Designing a Minibinder for FliM

How can a small helical protein grip a surface made largely of loops, where nonpolar side chains sit among charged groups and exposed backbone? That is the problem posed by this site on FliM, a switch protein of the bacterial flagellar motor.

Target sequence: MNPHDELTALLQLFPQTEPLVESAEHVPAALVPDAFKRLLAHDHHMTVTMEEFFHCEVSVRVLEAKEQEGLYCRMILLESNETGQVVQFGIVRFNFEYVTEAVKEEILSRKIPLGRVLINHNVLRHIDLGAVLKIKVGPKMAEYFDVPVGMKTYGRLATIFCNGQPAVDLLEIATPLAQDVG

Starting binder: SSGLTPEEEREYERIFEILKEQVPELKDPEALEKLTPFLNKHAKKYTEEEIEEAVRLRRRFKILLRKRRRR

Predicted starting complex, target first:
């Protein structure tokens, strides 16, 4: 499935009255600004990456969740524990067949971010970066990030493999940043 | 009394003056919560760089304002 079709499929899991994304374009990671490249163009968990970049601990806030075709799906924000700033938006689709019941129960508890759960349980895992996206935020996502509509940011499509199986499909969108920071 | 260090107080005042220069309708610090709706309404009057800088300054100012109010 190409990145555009995958993005569309994930966004359609949670239809909104106003668009989450105004536009999206698949771009080579080499063309991504350095700050966003550090946030997105890697094979690590976003929780850890966001904490290092923003120098804070983050918490997950689940906006919506549902089960669709046997898969657990949720739309989430990662928020700074220190400032309350939303640093990431995400859509996640879990196949619980590929994780243990203990991992499933902790994910369903909504208490800590997904990446932290997998780390804490020592799950044999790797992250496959599928695509990096250049994004203009729509009205709803602009509200989440507390930025003007149409502001530019970046995101990624990724898959977490647990025990060699494709357990988690991810759309992860970083908060917009000032271009000349750094 | 304030929950800010002297350096943070200077930063608070500097940011507020910069934002007032860019957005004259911003009369007091508490009106800063209305900056994002204002920028949405008047987006065509500002360059992309001006909008990005305003967002950056607003985010920093919110952190300082929250700390100031904690005391």
């Amino acid at each position: 499935m190409n990145p555009h079709d995958e993005l569309t499929a994930l966004l359609q899991l949670f239809p909104q009255t106003e668009p989450l994304v105004e536009s999206a374009e698949h771009v080579p990671a080499a063309l991504v600004p350095d700050a966003f490249k550090r946030l997105l163009a890697h094979d690590h968990h976003m929780t850890v990456t966001m904490e290092e970049f923003f120098h804070c601990e983050v918490s997950v806030r689940v906006l919506e969740a549902k089960e669709q075709e046997g898969l657990y799906c949720r739309m989430i924000l990662l928020e700074s524990n220190e400032t309350g700033q939303v640093v990431q938006f995400g859509i996640v689709r879990f196949n619980f067949e590929y994780v243990t019941e203990a991992v499933k129960e902790e994910i369903l508890s909504r208490k800590i971010p997904l990446g932290r759960v997998l780390i804490n349980h020592n799950v044999l895992r790797h992250i496959d970066l599928g695509a990096v996206l250049k994004i203009k935020v729509g009205p709803k996502m602009a509200e989440y990030f507390d930025v003007p509509v149409g502001m530019k940011t970046y995101g990624r499509l990724a898959t977490i493999f647990c025990n060699g199986q494709p357990a988690v499909d991810l759309l992860e969108i970083a908060t917009p940043l000032a271009q000349d920071v750094g | 009394s304030s929950g800010l260090t002297p350096e943070e107080e200077r930063e608070y005042e500097r940011i507020f003056e910069i934002l007032k220069e860019q957005v004259p309708e911003l009369k007091d610090p508490e009106a800063l919560e209305k900056l994002t709706p204002f920028l949405n309404k008047h987006a065509k009057k500002y360059t992309e760089e001006e909008i990005e800088e305003a967002v950056r300054l607003r985010r920093r100012f919110k952190i300082l304002l929250r700390k100031r109010r904690r005391r």

The 71-residue binder meets FliM with its second and third helices. All structures and binding changes here come from computational prediction, not measurement. Each trial mutates the current lead, the best binder so far.

1. Q: Are L39→I, N40→F and R59→M together favourable for binding?

A: No, they are predicted to be highly unfavourable. In the starting binder, L39 and N40 on helix 2 rest against FliM's P148, and N40 hydrogen-bonds to the target backbone at V149. R59 on helix 3 hydrogen-bonds to FliM's T175 and the backbone of F145 and P176. The variant cannot be placed reliably, perhaps because its nonpolar replacements cannot supply those bonds.

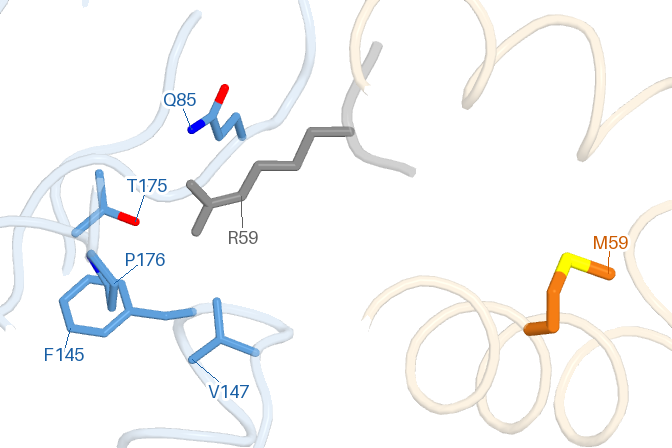
R59→M overlaid on the earlier pose near FliM's F145, T175 and P176, with the old side chain gray, the new one orange and target residues blue. Here and below, any dashes link polar atoms that lie close in one sampled model; the description keeps to bonds found in a majority of the models.

2. Q: In which direction do T36→F and V55→L push binding?

A: Sharply downward, by prediction. The binder's T36 (helix 2) and V55 (helix 3) both lie against FliM's V147 and P148, and V55 also meets target M151. No dependable bound arrangement emerges. Either larger side chain might crowd this loop.

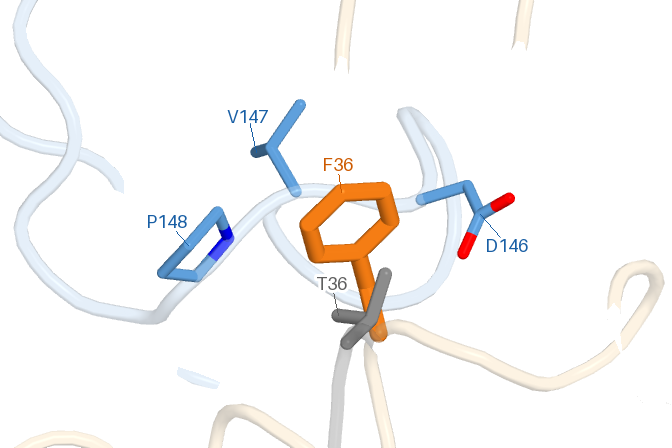
T36→F beside FliM's D146, V147 and P148.

3. Q: Assume T36→I and A43→K are introduced. Is binding predicted to drop?

A: No, it is predicted to rise greatly, and this variant becomes the current lead. I36 keeps threonine's contacts with FliM's V147 and P148 and adds D146. Further along helix 2, K43 hydrogen-bonds to the target's V149 backbone, where alanine has no lasting contact. Binder residues E52, V55 and R56 gain packing against target L177, while V55 leaves M151. Both better nonpolar packing and the new bond may contribute.

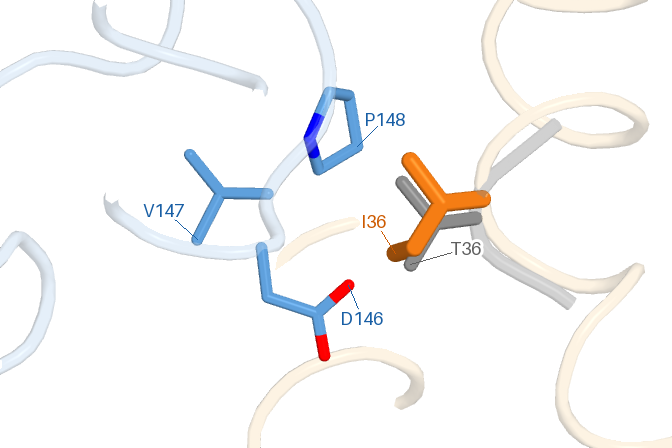
T36→I beside FliM's D146, V147 and P148.

4. Q: Could you say whether R59→F with I63→S is a favourable change?

A: It is unfavourable in the prediction. F59 lies against FliM's Q85 and L177 but gives up arginine's hydrogen bonds. Also on helix 3, the small S63 loses isoleucine's contact with target T83. Elsewhere, binder V55 regains target M151, but E52 and V55 leave L177, and I36 leaves D146. The new packing apparently cannot repay these losses.

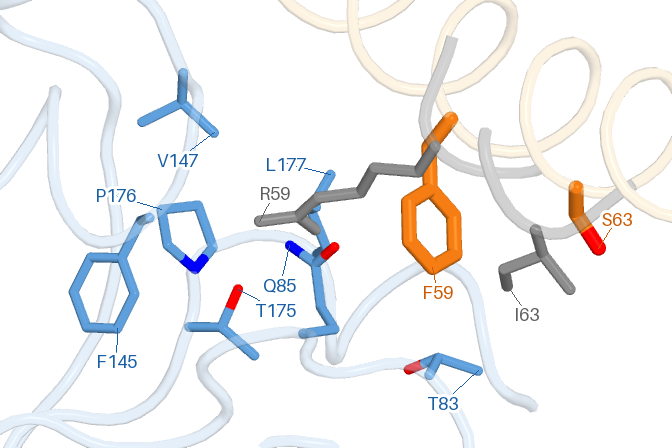
R59→F and I63→S with FliM's T83, Q85, F145, T175, P176 and L177.

5. Q: Which way do I36→S, N40→M and K43→Y move binding?

A: Predicted binding falls steeply. All three positions face FliM's D146–V149 loop in the current lead, and the variant finds no convincing placement. Serine offers less packing surface, methionine lacks asparagine's amide, and tyrosine replaces a flexible amine with a bulky ring. Any of these could matter.

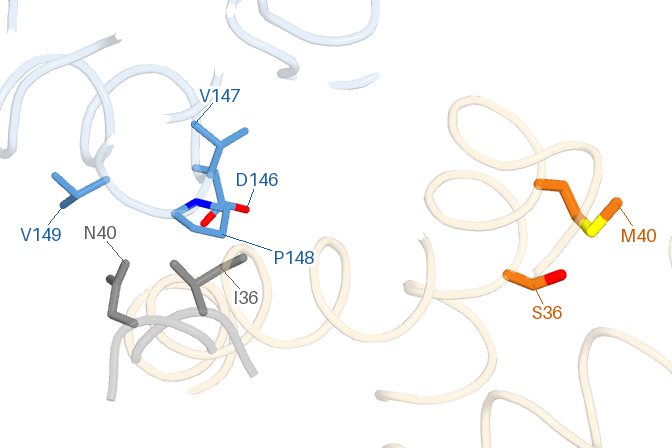
I36→S and N40→M overlaid on the earlier pose beside FliM's D146–V149.

6. Q: Suppose I36→T and N40→E are made. Is binding expected to drop?

A: Yes, a large drop is expected. T36 only grazes the target's D146, V147 and P148, which isoleucine packs against. E40 retains the P148 contact and V149 backbone bond, and adds packing on V149. Looser packing at binder position 36 is a plausible cause, as is an added negative charge near an acidic loop.

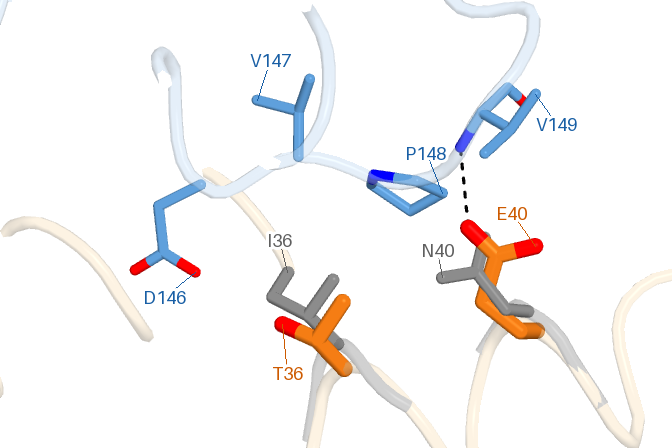
I36→T and N40→E beside FliM's D146–V149.

7. Q: Do K43→F and E48→Y favour binding?

A: No, the prediction is strongly unfavourable. In the current lead, K43 bonds to FliM's V149 backbone, and E48 on helix 3 forms a salt bridge with target K152. The variant's position is uncertain, but phenylalanine's side chain cannot donate that bond, and tyrosine lacks the charge for the bridge.

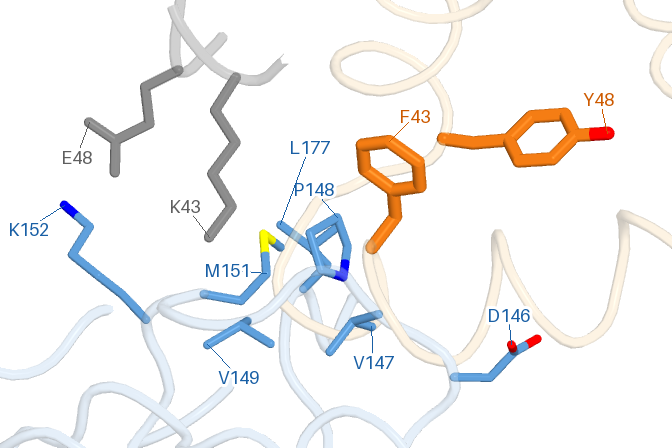
K43→F and E48→Y overlaid on the earlier pose near FliM's V149, M151 and K152.

8. Q: Where do I18→L and K43→L send binding?

A: Far downward in the model. I18 on helix 1 has no persistent target contact, whereas K43 bonds to FliM's V149 backbone. No reliable complex is predicted. Loss of lysine's amine is the simpler explanation, although L18 could disturb the binder's fold.

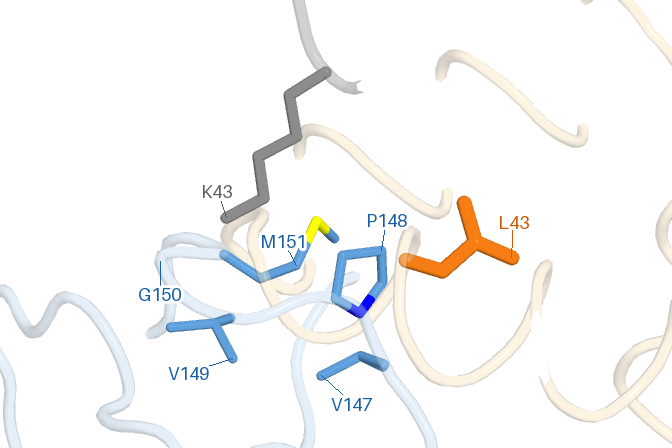
K43→L overlaid on the earlier pose beside FliM's V147–M151.

9. Q: With E48→Q and R66→T, is binding predicted to drop?

A: No, it is predicted to stay about level, and the current lead is kept. Q48 loses the salt bridge to FliM's K152 and merely brushes M151. T66, on helix 3, loses arginine's packing and backbone hydrogen bond at target T83. These contacts therefore appear dispensable.

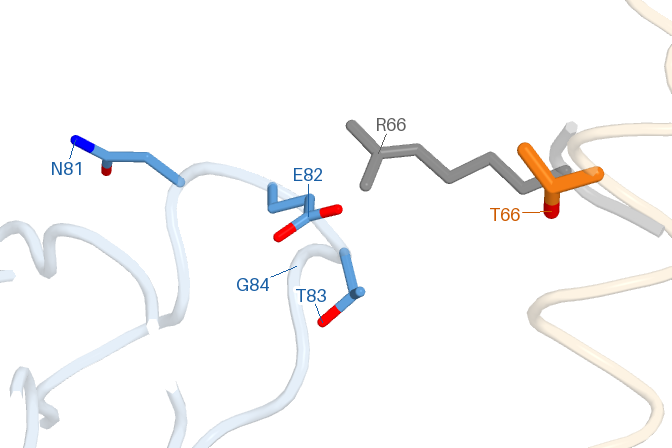
R66→T near FliM's N81–G84.

10. Q: Is the combination of N40→I, K43→F and R59→F favourable?

A: No, predicted binding is much poorer. The original side chains hydrogen-bond to FliM's backbone, N40 and K43 at V149 and R59 at F145 and P176. The variant has no trustworthy docked position, which suggests that nonpolar bulk is a poor partner for these polar groups.

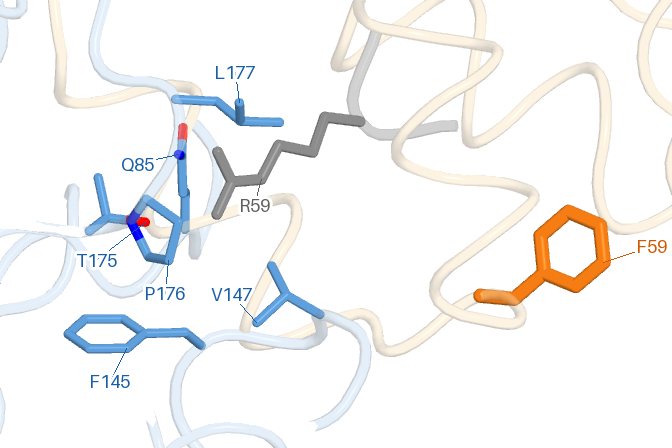
R59→F overlaid on the earlier pose near FliM's F145, T175 and P176.

11. Q: In which direction do V23→F, K44→E and R58→Y push binding?

A: Upward, by prediction, making this variant the current lead. On helix 3, Y58 replaces arginine's salt bridge to FliM's D146 with a hydrogen bond and packing, a pairing its hydroxyl and ring allow. Binder positions 23 (a loop) and 44 (helix 2) have no stable target contact before or after. Tyrosine may explain the gain, but indirect help from the others cannot be excluded.

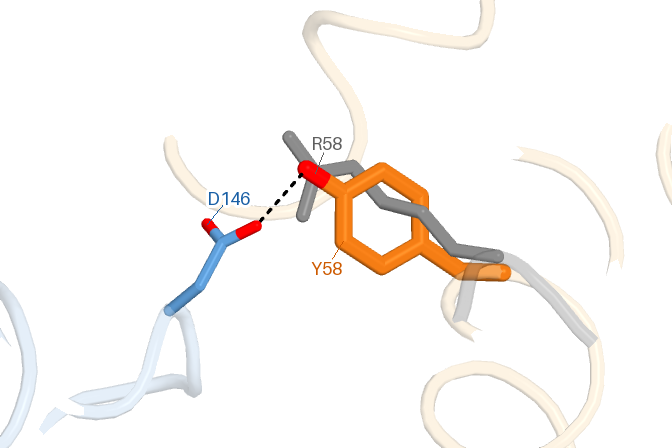
R58→Y beside FliM's D146.

12. Q: Assume R10→E, K41→E and K43→R are introduced. Does predicted binding drop?

A: No, it stays roughly level, so the current lead stands. Binder positions 10 (helix 1) and 41 (helix 2) make no steady contact in either form. R43 only skims FliM's V149, without lysine's backbone bond. Keeping a positive charge there may suffice, or the other mutations may offset a loss.

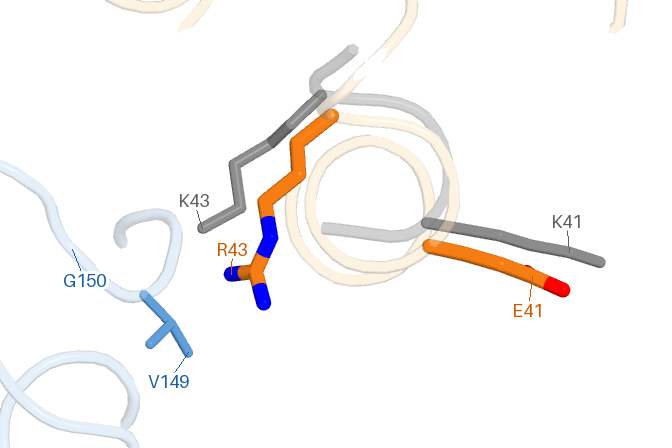
K43→R and K41→E with FliM's V149 and G150.

13. Q: Would K43→E with K62→R be favourable?

A: No, the pair is computed to be very unfavourable. In the current lead, K43 bonds to FliM's V149 backbone, and K62 on helix 3 forms a salt bridge with target D146. The variant's binding arrangement is unresolved. Arginine preserves the charge at 62, so charge reversal at 43 is the likelier cause, though it is not tested alone.

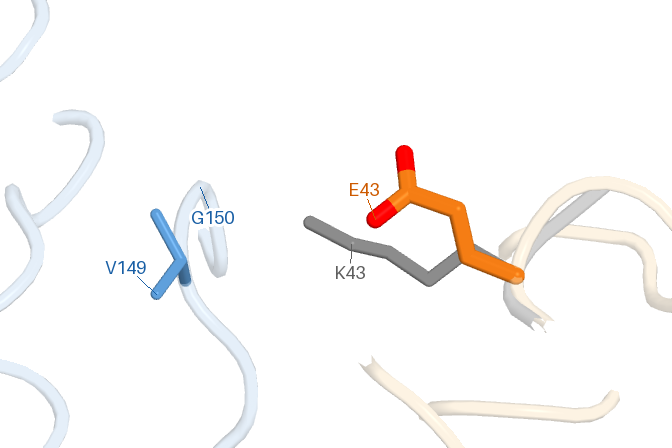
K43→E overlaid on the earlier pose near FliM's V149 and G150.

14. Q: Which way do I36→L, V55→L and R66→K shift binding?

A: Steeply downward in the prediction. Binder I36 and V55 both press on FliM's P148, with V55 also meeting M151 and L177, while R66 now hardly reaches target T83. The variant cannot be confidently positioned. Leucine branches farther from the backbone than isoleucine or valine, so shape may matter as much as hydrophobicity.

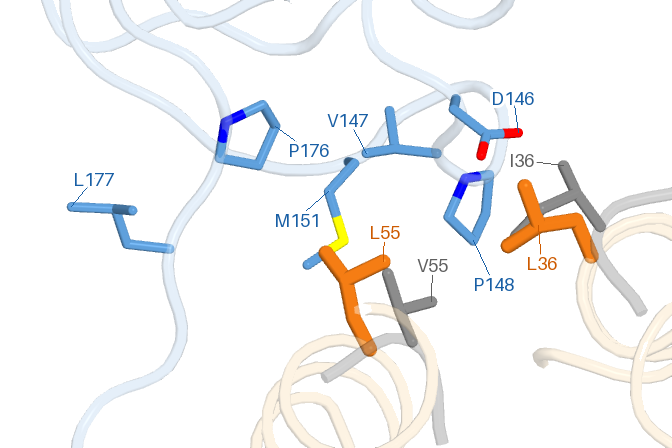
I36→L and V55→L with FliM's V147, P148, M151 and L177.

15. Q: If K45→R and T47→S are made, is binding expected to drop?

A: No, it is expected to hold about steady, and the current lead remains. Neither binder position 45 on helix 2 nor 47 in the following loop holds a target contact before or after. Both mutations also conserve side-chain chemistry, which probably explains their indifference.

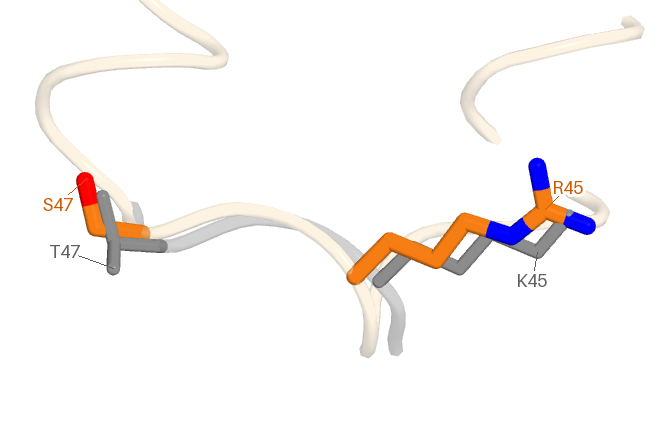
K45→R and T47→S, with no target residue near enough to draw.

The best design overall comes from trial 11 and carries V23→F, T36→I, A43→K, K44→E and R58→Y. Its interface is modelled confidently, and its predicted binding is far better than the starting binder's.

Final binder: SSGLTPEEEREYERIFEILKEQFPELKDPEALEKLIPFLNKHKEKYTEEEIEEAVRLYRRFKILLRKRRRR

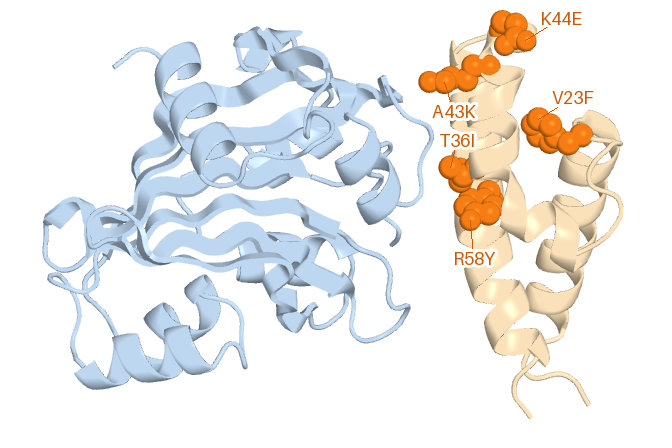
The final complex, with FliM pale blue, the binder pale orange and side chains that differ from the start as orange spheres.

For this target, the predictions favour compact nonpolar packing bordered by hydrogen bonds to exposed backbone. Binder I36, L39 and V55 gather around FliM's P148, while E52 and V55 meet target L177 and I63 meets T83. The favoured polar groups are an amide at binder position 40 and a long, positive side chain at 43, both facing target V149, plus arginine at 59 for target F145, T175 and P176. FliM's D146 is served by the binder's Y58 and a positive charge at 62.

Because the mutations come in groups, these individual preferences are inferences. Binder positions 45, 47, 48 and 66 appear to tolerate modest polar substitutions. The predictions argue against small polar residues or phenylalanine at 36, leucine at 55, nonpolar replacements at 40, 43 or 59, and negative charge at 40 or 43.